The target is a DRBM domain-containing protein from Stephania yunnanensis, possibly just one domain of it.

Target sequence: MTMDETGVHKNLLQETAHRAGLNLPVYTTVRSSPDHLPVFTSTVELEDLKFNGAPAKTKKQAEKNAAMAAWAALKQRCSRWKVR

Starting antibody Fv, numbered sequentially along each chain: VH: EVQLVESGPALVKPTQTLTLTCSFSGFSLSKSDIAISWIRQPPGKALEWLALISSVDYGDYITYSSSLKTRLTISKDTSKSQVVLTMTNMDPVDTATYYCARGIDDVESGTFYFDLWGRGTLVTVSS VL: QPVLTQPPSASGTPGQRVTISCSGSSSKFGDYVVSWYQQVPGTAPKLLIYGNNKRPSGVPDRFSGSKSATSASLAISGLQSEDEADYYCAAQKLGLSLGTVFGGGTKLTVL

The predicted pose of the binder on its target:
Amino acid sequence: MTMDETGVHKNLLQETAHRAGLNLPVYTTVRSSPDHLPVFTSTVELEDLKFNGAPAKTKKQAEKNAAMAAWAALKQRCSRWKVR
Amino acid sequence: EVQLVESGPALVKPTQTLTLTCSFSGFSLSKSDIAISWIRQPPGKALEWLALISSVDYGDYITYSSSLKTRLTISKDTSKSQVVLTMTNMDPVDTATYYCARGIDDVESGTFYFDLWGRGTLVTVSS
Amino acid sequence: QPVLTQPPSASGTPGQRVTISCSGSSSKFGDYVVSWYQQVPGTAPKLLIYGNNKRPSGVPDRFSGSKSATSASLAISGLQSEDEADYYCAAQKLGLSLGTVFGGGTKLTVL
């Protein structure tokens, strides 16, 4: 999976939440470095679940990284559900 | 040898922020089938689950107790083999032994359970 | 989140069989998986049963678990004085995890 695919995961996460009747994903981004070298980390919240993404140089990419982490985790758990 | 050791202050004043560290050895928190959780127990009372963190592809998977989520932050540093919990606005009712525990997410059986517990650390919240 | 109700106490004599119940407050308790923990006073909890009825290595086979749609049960046969402890059930929802709920605990006294 490449970094360019992270934008697709935001849409997939939103659609999954909508179909499941859940609140829409909420993103929170923090800046965690000196002003001249900003690093952003985003957290996406889906109900009581929180997913931290990899650090990024922009807020937009940090949000995409958080969405990718959330989607990876949900995909793994949905697979276990289907096996049952 | 597989171990979990909790560390942090024994005494905290009301309104202060508590920071607890779980140092682990003998396993890695780099895979999604292993998690670290914090669970507390007030003296003479029941166990209460607080928070959980594990790794997923490209990030962290985190859950918090719904009643305490606004006061809790959990993070990990896999290079130091540590998980850190912070809890804001401490109150005397938060006096408890705080445990870290290893959770096993067994995909094939569809179960989750705490197979290893630290010895716990008592935190007293008092003026 | 379901509330897990356990009796506050239980007792038995050596050699007897004792059961400890764990009742879920929600009609969705069938979607939950239960584990059981033993806590000897002054020590950390120890896993006894996971996946409703499975024993980890090192736990004697006189400990067993079962689960229905509304409750779970821990059974201890051949009761020994060393079994005097607090026992907690815990539940976790299958699928999207919301975390763990613990029961209130049962103090087992061996007479």

Every structure and binding outcome here is a computed prediction, not a measurement.

Could heavy-chain glycine 59 to leucine and aspartate 60 to valine, with light-chain glycine 95 to leucine, tighten the antibody's hold? No, the predicted hold is looser. Originally, Gly59 in CDR-H2 grazes target Asn52 and Ala69, Asp60 pairs backbones with Asn52, and Gly95 in CDR-L3 brushes Trp81. The mutant cannot be placed reliably, so crowding is only a guess. The starting design remains the current lead.

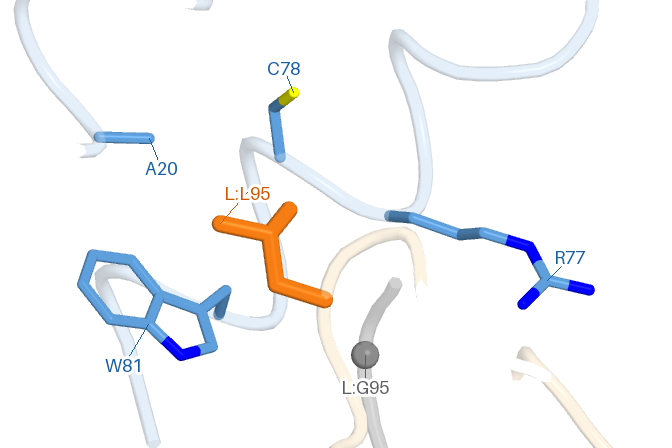
Light-chain glycine 95 to leucine near target Arg77 and Trp81, with the old side chain gray, the new one orange and target residues blue. Here and below, any dashes link polar atoms that lie close in one sampled model; the description keeps to bonds found in a majority of the models.

What verdict describes the effect of heavy-chain tyrosine 58 to phenylalanine, glycine 59 to valine and glycine 110 to asparagine? Decline, by prediction. Tyr58 normally lies against target Met1 and Met68, while Gly110 in CDR-H3 has no lasting contact. No dependable complex emerges, and Gly59, replaced again, becomes a suspect.

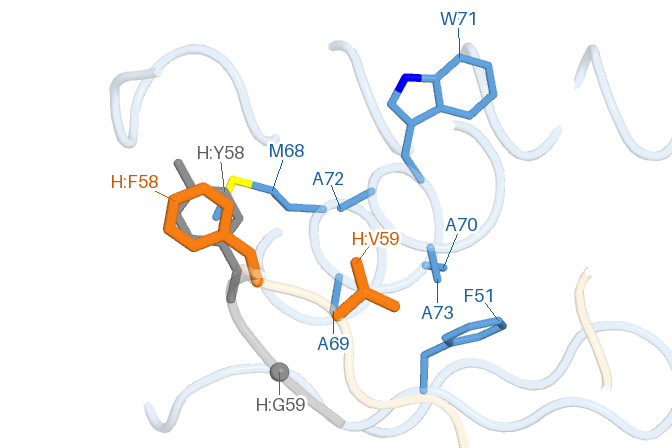
Heavy-chain tyrosine 58 to phenylalanine and glycine 59 to valine, overlaid on the earlier pose near target Met68 and Ala69.

Should heavy-chain valine 107 to proline and phenylalanine 114 to methionine, with light-chain leucine 94 to serine, go into affinity maturation? They are optional; predicted binding seems unaffected, and they are set aside. Of these CDR3 residues, only Val107 even brushes the target, at Gln76. That touch disappears, as does heavy-chain Tyr58's contact with target Met1, at little apparent cost.

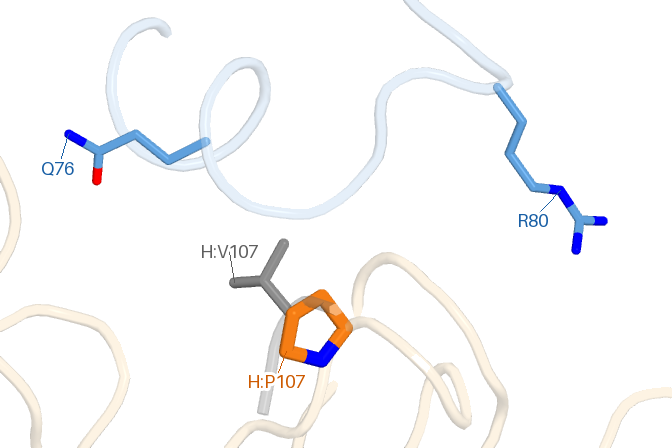
Heavy-chain valine 107 to proline near target Gln76 and Arg80.

If the antibody carried heavy-chain aspartate 60 to glutamate and tyrosine 61 to isoleucine, would binding strengthen? Yes, it is predicted to, and this mutant becomes the current lead. The longer Glu60 keeps the backbone pairing with target Asn52 and adds packing and hydrogen bonding there. Ile61 gives up the tyrosine's contact with Arg77 but stays on Leu49 and Phe51, natural partners for a nonpolar side chain.

Elsewhere, light-chain Ser97 and Leu98 reach target Asp48 and Leu49 respectively. Heavy-chain Tyr58 trades target Met1 for Ala69, and heavy-chain Lys69 loses its salt bridge to Glu45. Either swap could drive the gain.

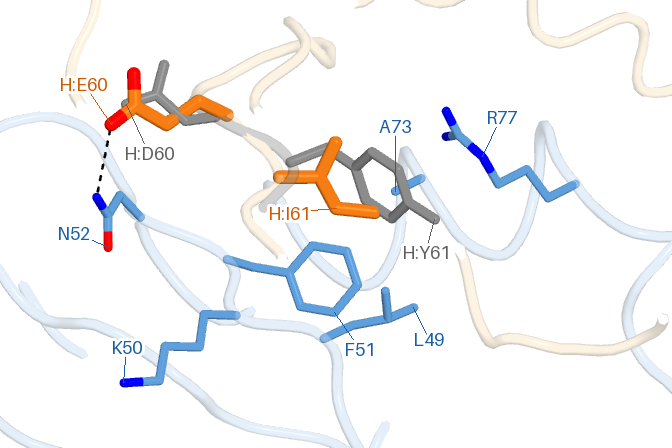
Heavy-chain aspartate 60 to glutamate and tyrosine 61 to isoleucine beside target Leu49, Phe51 and Asn52.

Are heavy-chain tyrosine 58 to glutamate and valine 107 to serine, with light-chain leucine 96 to phenylalanine, likely to strengthen binding? No, they are predicted to weaken it. In the current lead, Tyr58 covers target Met68 and Ala69, Val107 contacts Arg77 and Ser79, and Leu96 nestles against Leu46, Leu74 and Trp81. The mutant's position is uncertain, but a charge at 58 plausibly clashes with that greasy helix face.

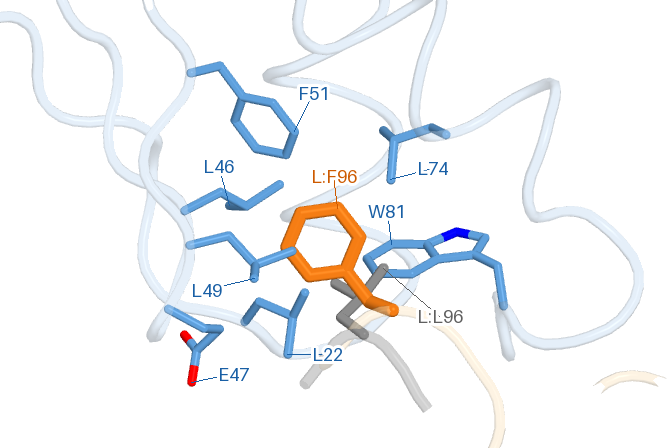
Light-chain leucine 96 to phenylalanine near target Leu46, Leu74 and Trp81.

Are heavy-chain tyrosine 58 to methionine and glycine 59 to alanine a help, a hindrance or neither? A predicted hindrance. No reliable complex shows what replaces the ring's packing on target Met68 and Ala69. Every Gly59 replacement has ended this way, though never alone; perhaps the loop needs glycine's tiny size or backbone freedom.

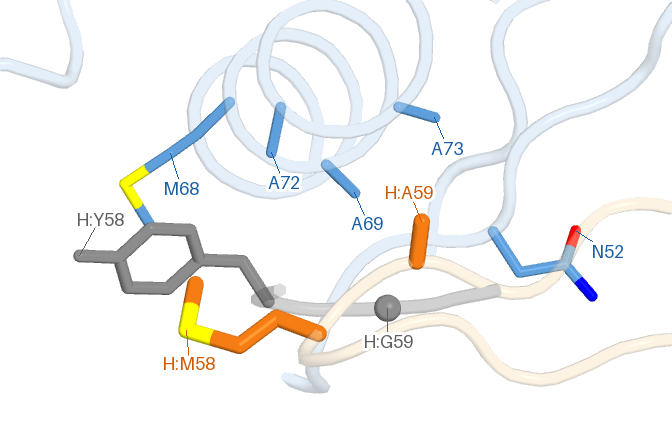
Heavy-chain tyrosine 58 to methionine and glycine 59 to alanine near target Asn52, Met68 and Ala69.

Could heavy-chain glycine 103 to alanine and glycine 110 to threonine, with light-chain glycine 99 to leucine, tighten the hold? Yes, the predicted hold is tighter, making this the current lead. Position 110, which only skimmed target Arg80, now forms a backbone hydrogen bond with Arg77. Leu99 in CDR-L3 newly rests on target Asp48, while position 103 stays off the target. Replacing glycines may also stiffen the loops, but no swap can take sole credit.

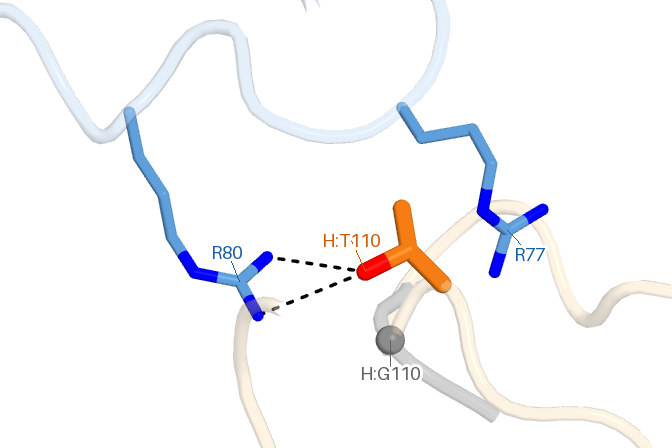
Heavy-chain glycine 110 to threonine near target Arg77 and Arg80.

What verdict fits heavy-chain serine 32 to phenylalanine with aspartate 57 to phenylalanine? Decline, and a large predicted one. Ser32 in CDR-H1 hydrogen bonds to target Gln76, which a phenyl ring can only lean on. Position 57 still merely grazes Ala69 and Ala72, and heavy-chain Val56 loses its packing on Ala69. The added bulk apparently buys little.

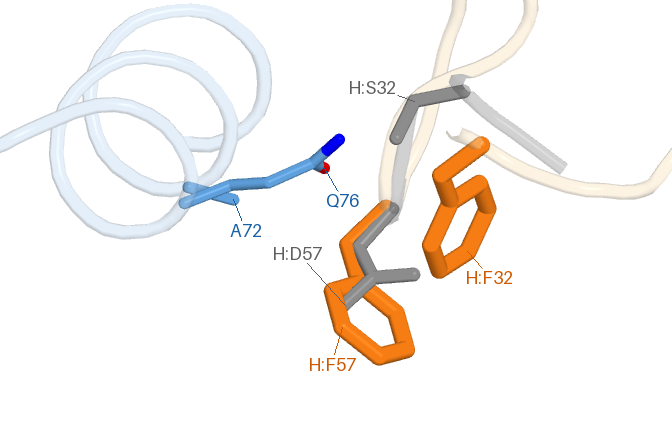
Heavy-chain serine 32 to phenylalanine and aspartate 57 to phenylalanine near target Ala72 and Gln76.

Should heavy-chain isoleucine 61 to tyrosine and phenylalanine 114 to methionine, with light-chain leucine 99 to glutamine, go forward? No; they seem to undermine predicted binding severely. The restored Tyr61 keeps target Phe51 but loses Leu49, which heavy-chain Thr63 picks up. Gln99 still meets target Asp48 and position 114 remains out of contact, so suspicion falls on the bulkier ring at 61.

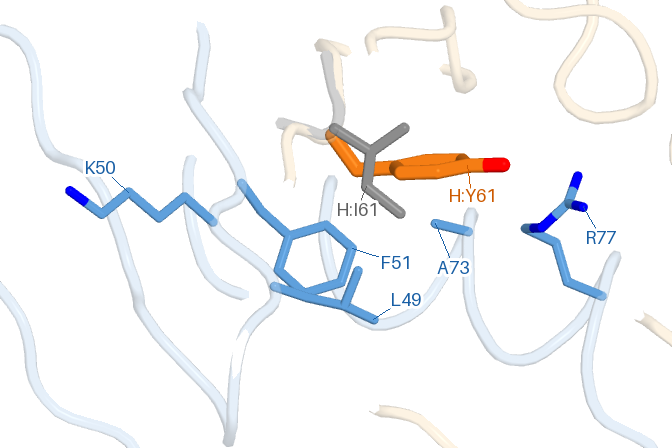
Heavy-chain isoleucine 61 to tyrosine beside target Leu49 and Phe51.

With heavy-chain threonine 110 to aspartate and light-chain serine 97 to alanine, would binding get stronger? No, it is expected to weaken. Asp110 gains a salt bridge to target Arg80 but forfeits the backbone hydrogen bond with Arg77, and Ala97 lacks serine's hydroxyl for bonding to Asp48. New heavy-chain contacts with target Arg80 and Leu49 apparently fail to compensate.

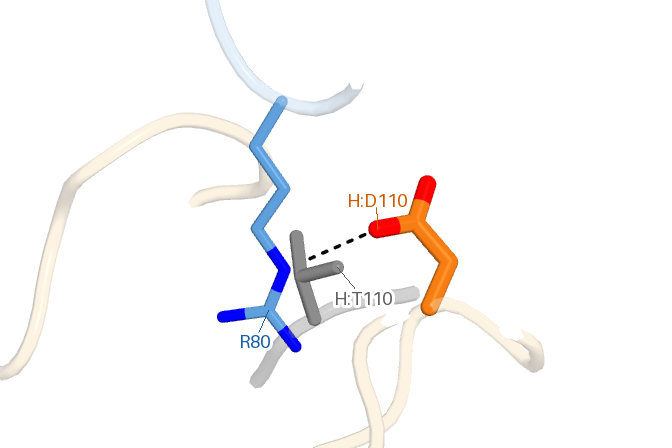
Heavy-chain threonine 110 to aspartate near target Arg80, with the old binder overlaid on the new pose.

Are heavy-chain serine 32 to glutamate and tyrosine 58 to tryptophan likely to strengthen binding? No, they are predicted to weaken it greatly. Glu32 loses the hydrogen bond to target Gln76. Trp58 pairs backbones with Ala54 and keeps Met68 and Ala72, but slips off Ala69.

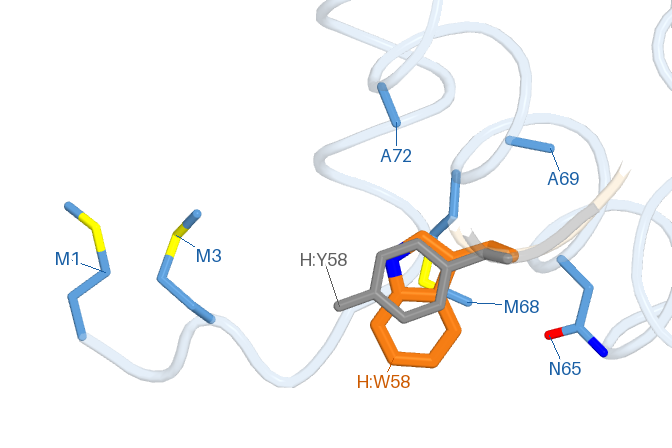
Heavy-chain tyrosine 58 to tryptophan near target Met68, Ala69 and Ala72.

What is the verdict on heavy-chain tyrosine 58 to tryptophan with light-chain serine 97 to threonine? A predicted hindrance. Thr97 preserves the hydrogen bond to target Asp48. Trp58 again bonds to Ala54 and keeps Met68, but leaves both Ala69 and Ala72, suggesting that tyrosine fits this helix better.

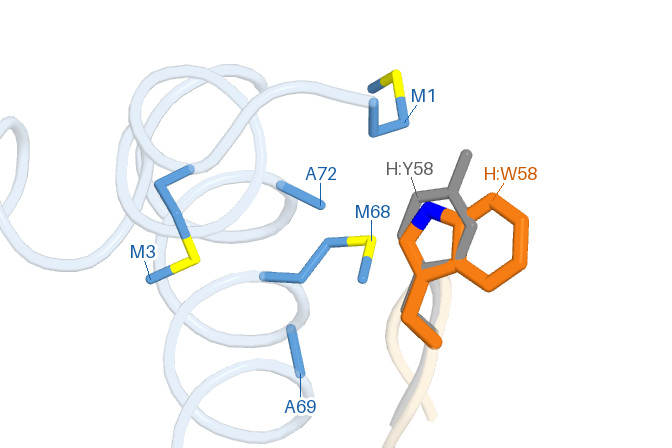
Heavy-chain tyrosine 58 to tryptophan beside target Met68, Ala69 and Ala72.

Could heavy-chain aspartate 57 to glutamate and aspartate 105 to asparagine, with light-chain leucine 96 to isoleucine, tighten the hold? No, the predicted hold stays similar, and the current lead stands. Position 57 still skims target Ala69 and Ala72. Neutral Asn105 in CDR-H3 loses the salt bridge to Arg77, while Ile96 trades Leu49 for Glu47. Either the bridge is dispensable or another swap offsets its loss.

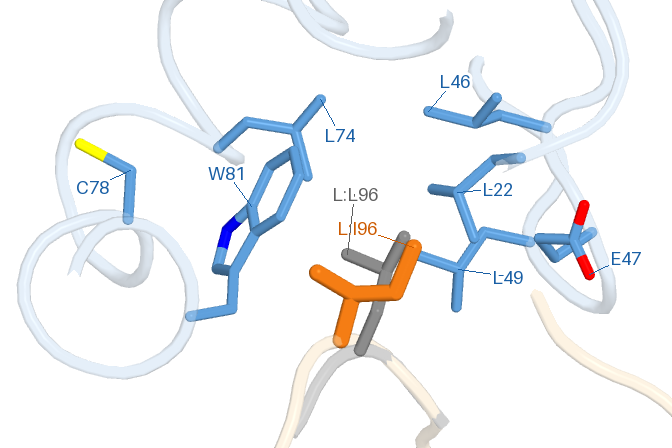
Light-chain leucine 96 to isoleucine among target Leu46, Glu47, Leu74 and Trp81.

What verdict sums up the effect of heavy-chain isoleucine 61 to valine and light-chain leucine 96 to phenylalanine? Negligible, by prediction, so neither is kept. Val61 still covers target Leu49 and Phe51. Phe96 retains Leu74 and Trp81, exchanging Leu46 and Leu49 for Ala20, Leu22 and Val83. This hydrophobic patch seems to accept several shapes.

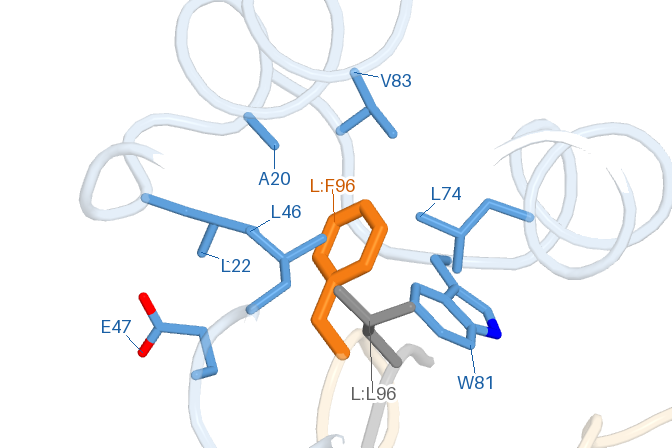
Light-chain leucine 96 to phenylalanine among target Leu22, Leu74, Trp81 and Val83.

Should heavy-chain serine 32 to tryptophan and light-chain leucine 96 to isoleucine go into affinity maturation? No; they seem to undermine predicted binding. Trp32 abandons the hydrogen bond to target Gln76 to lie on Arg80, and heavy-chain Val56 again loses Ala69. Ile96 keeps leucine's contacts and adds Leu22 and Glu47, and new hydrogen bonds form to target Asp48, leaving position 32 the likelier cause.

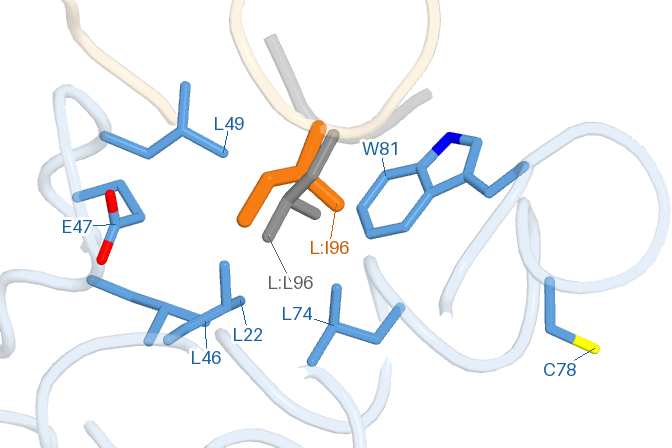
Light-chain leucine 96 to isoleucine near target Leu22, Leu49, Leu74 and Trp81.

If the antibody carried heavy-chain aspartate 105 to isoleucine and threonine 110 to asparagine, would binding strengthen? No, it is predicted to weaken sharply. Both original residues hold target Arg77, by salt bridge and backbone hydrogen bond respectively. Isoleucine cannot pair with that charge, but with no trustworthy complex, the cause stays uncertain.

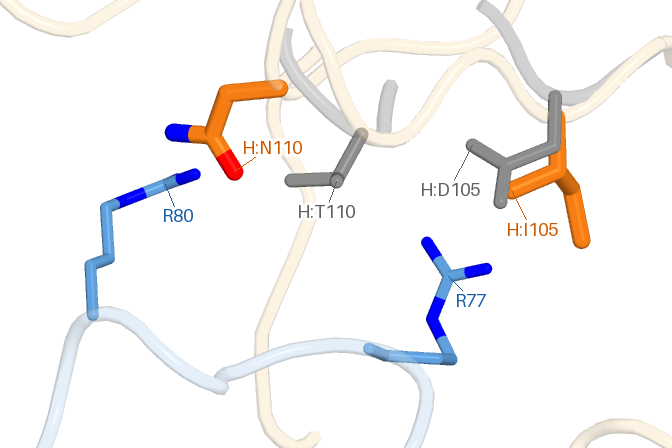
Heavy-chain aspartate 105 to isoleucine and threonine 110 to asparagine, overlaid on the earlier pose near target Arg77 and Arg80.

Are heavy-chain aspartate 57 to glutamate and light-chain leucine 99 to glutamine likely to strengthen binding? Yes, the prediction improves, and this becomes the current lead. Glu57 still grazes target Ala69 and Ala72, and Gln99 still rests on Asp48. A polar amide may suit that acidic neighbor, but the unchanged contacts do not explain the gain.

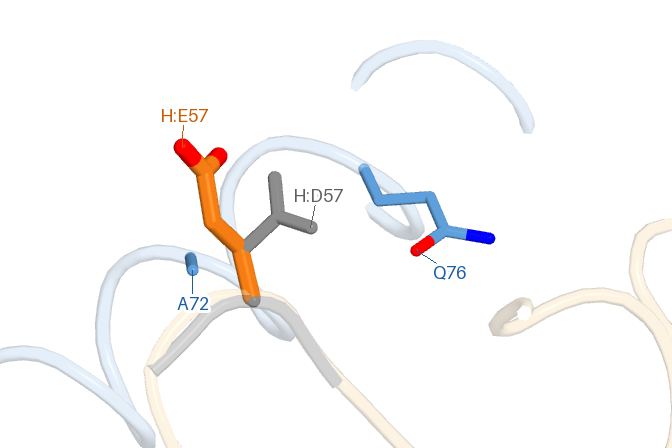
Heavy-chain aspartate 57 to glutamate near target Ala72 and Gln76.

This mutant is the best overall, carrying heavy-chain Glu57, Glu60, Ile61, Ala103 and Thr110 and light-chain Gln99. It is predicted to bind far better than the starting design, with moderate confidence in its interface.

Final sequence: VH: EVQLVESGPALVKPTQTLTLTCSFSGFSLSKSDIAISWIRQPPGKALEWLALISSVEYGEIITYSSSLKTRLTISKDTSKSQVVLTMTNMDPVDTATYYCARAIDDVESTTFYFDLWGRGTLVTVSS VL: QPVLTQPPSASGTPGQRVTISCSGSSSKFGDYVVSWYQQVPGTAPKLLIYGNNKRPSGVPDRFSGSKSATSASLAISGLQSEDEADYYCAAQKLGLSLQTVFGGGTKLTVL

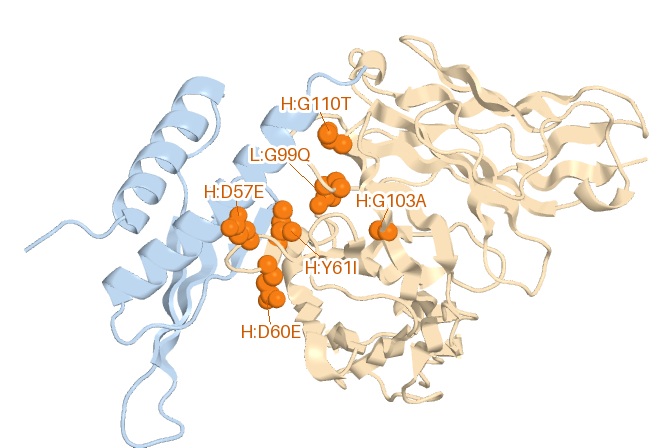
The final complex, target pale blue and antibody pale orange, with changed side chains as orange spheres.

So what does this target want? The predictions favor backbone pairing with its Lys50 and Asn52 through heavy-chain Ile62 and Glu60, and a compact, branched nonpolar residue at heavy-chain 61 over Leu49 and Phe51. Along the target helix, they favor heavy-chain Tyr58 and Val56 on the nonpolar face around Ala69, a small hydrogen-bonding Ser32 at Gln76, and Thr110 with a polar residue at 105 beside Arg77. On the light chain, they favor a hydrophobic residue at 96 against target Leu74, Leu98 against Leu49, and Gln99 at Asp48.

The predictions argue against replacing heavy-chain Ser32, Tyr58 or Gly59, restoring tyrosine at 61, or putting asparagine or aspartate at 110. Because swaps always come in groups, each of these preferences is an inference.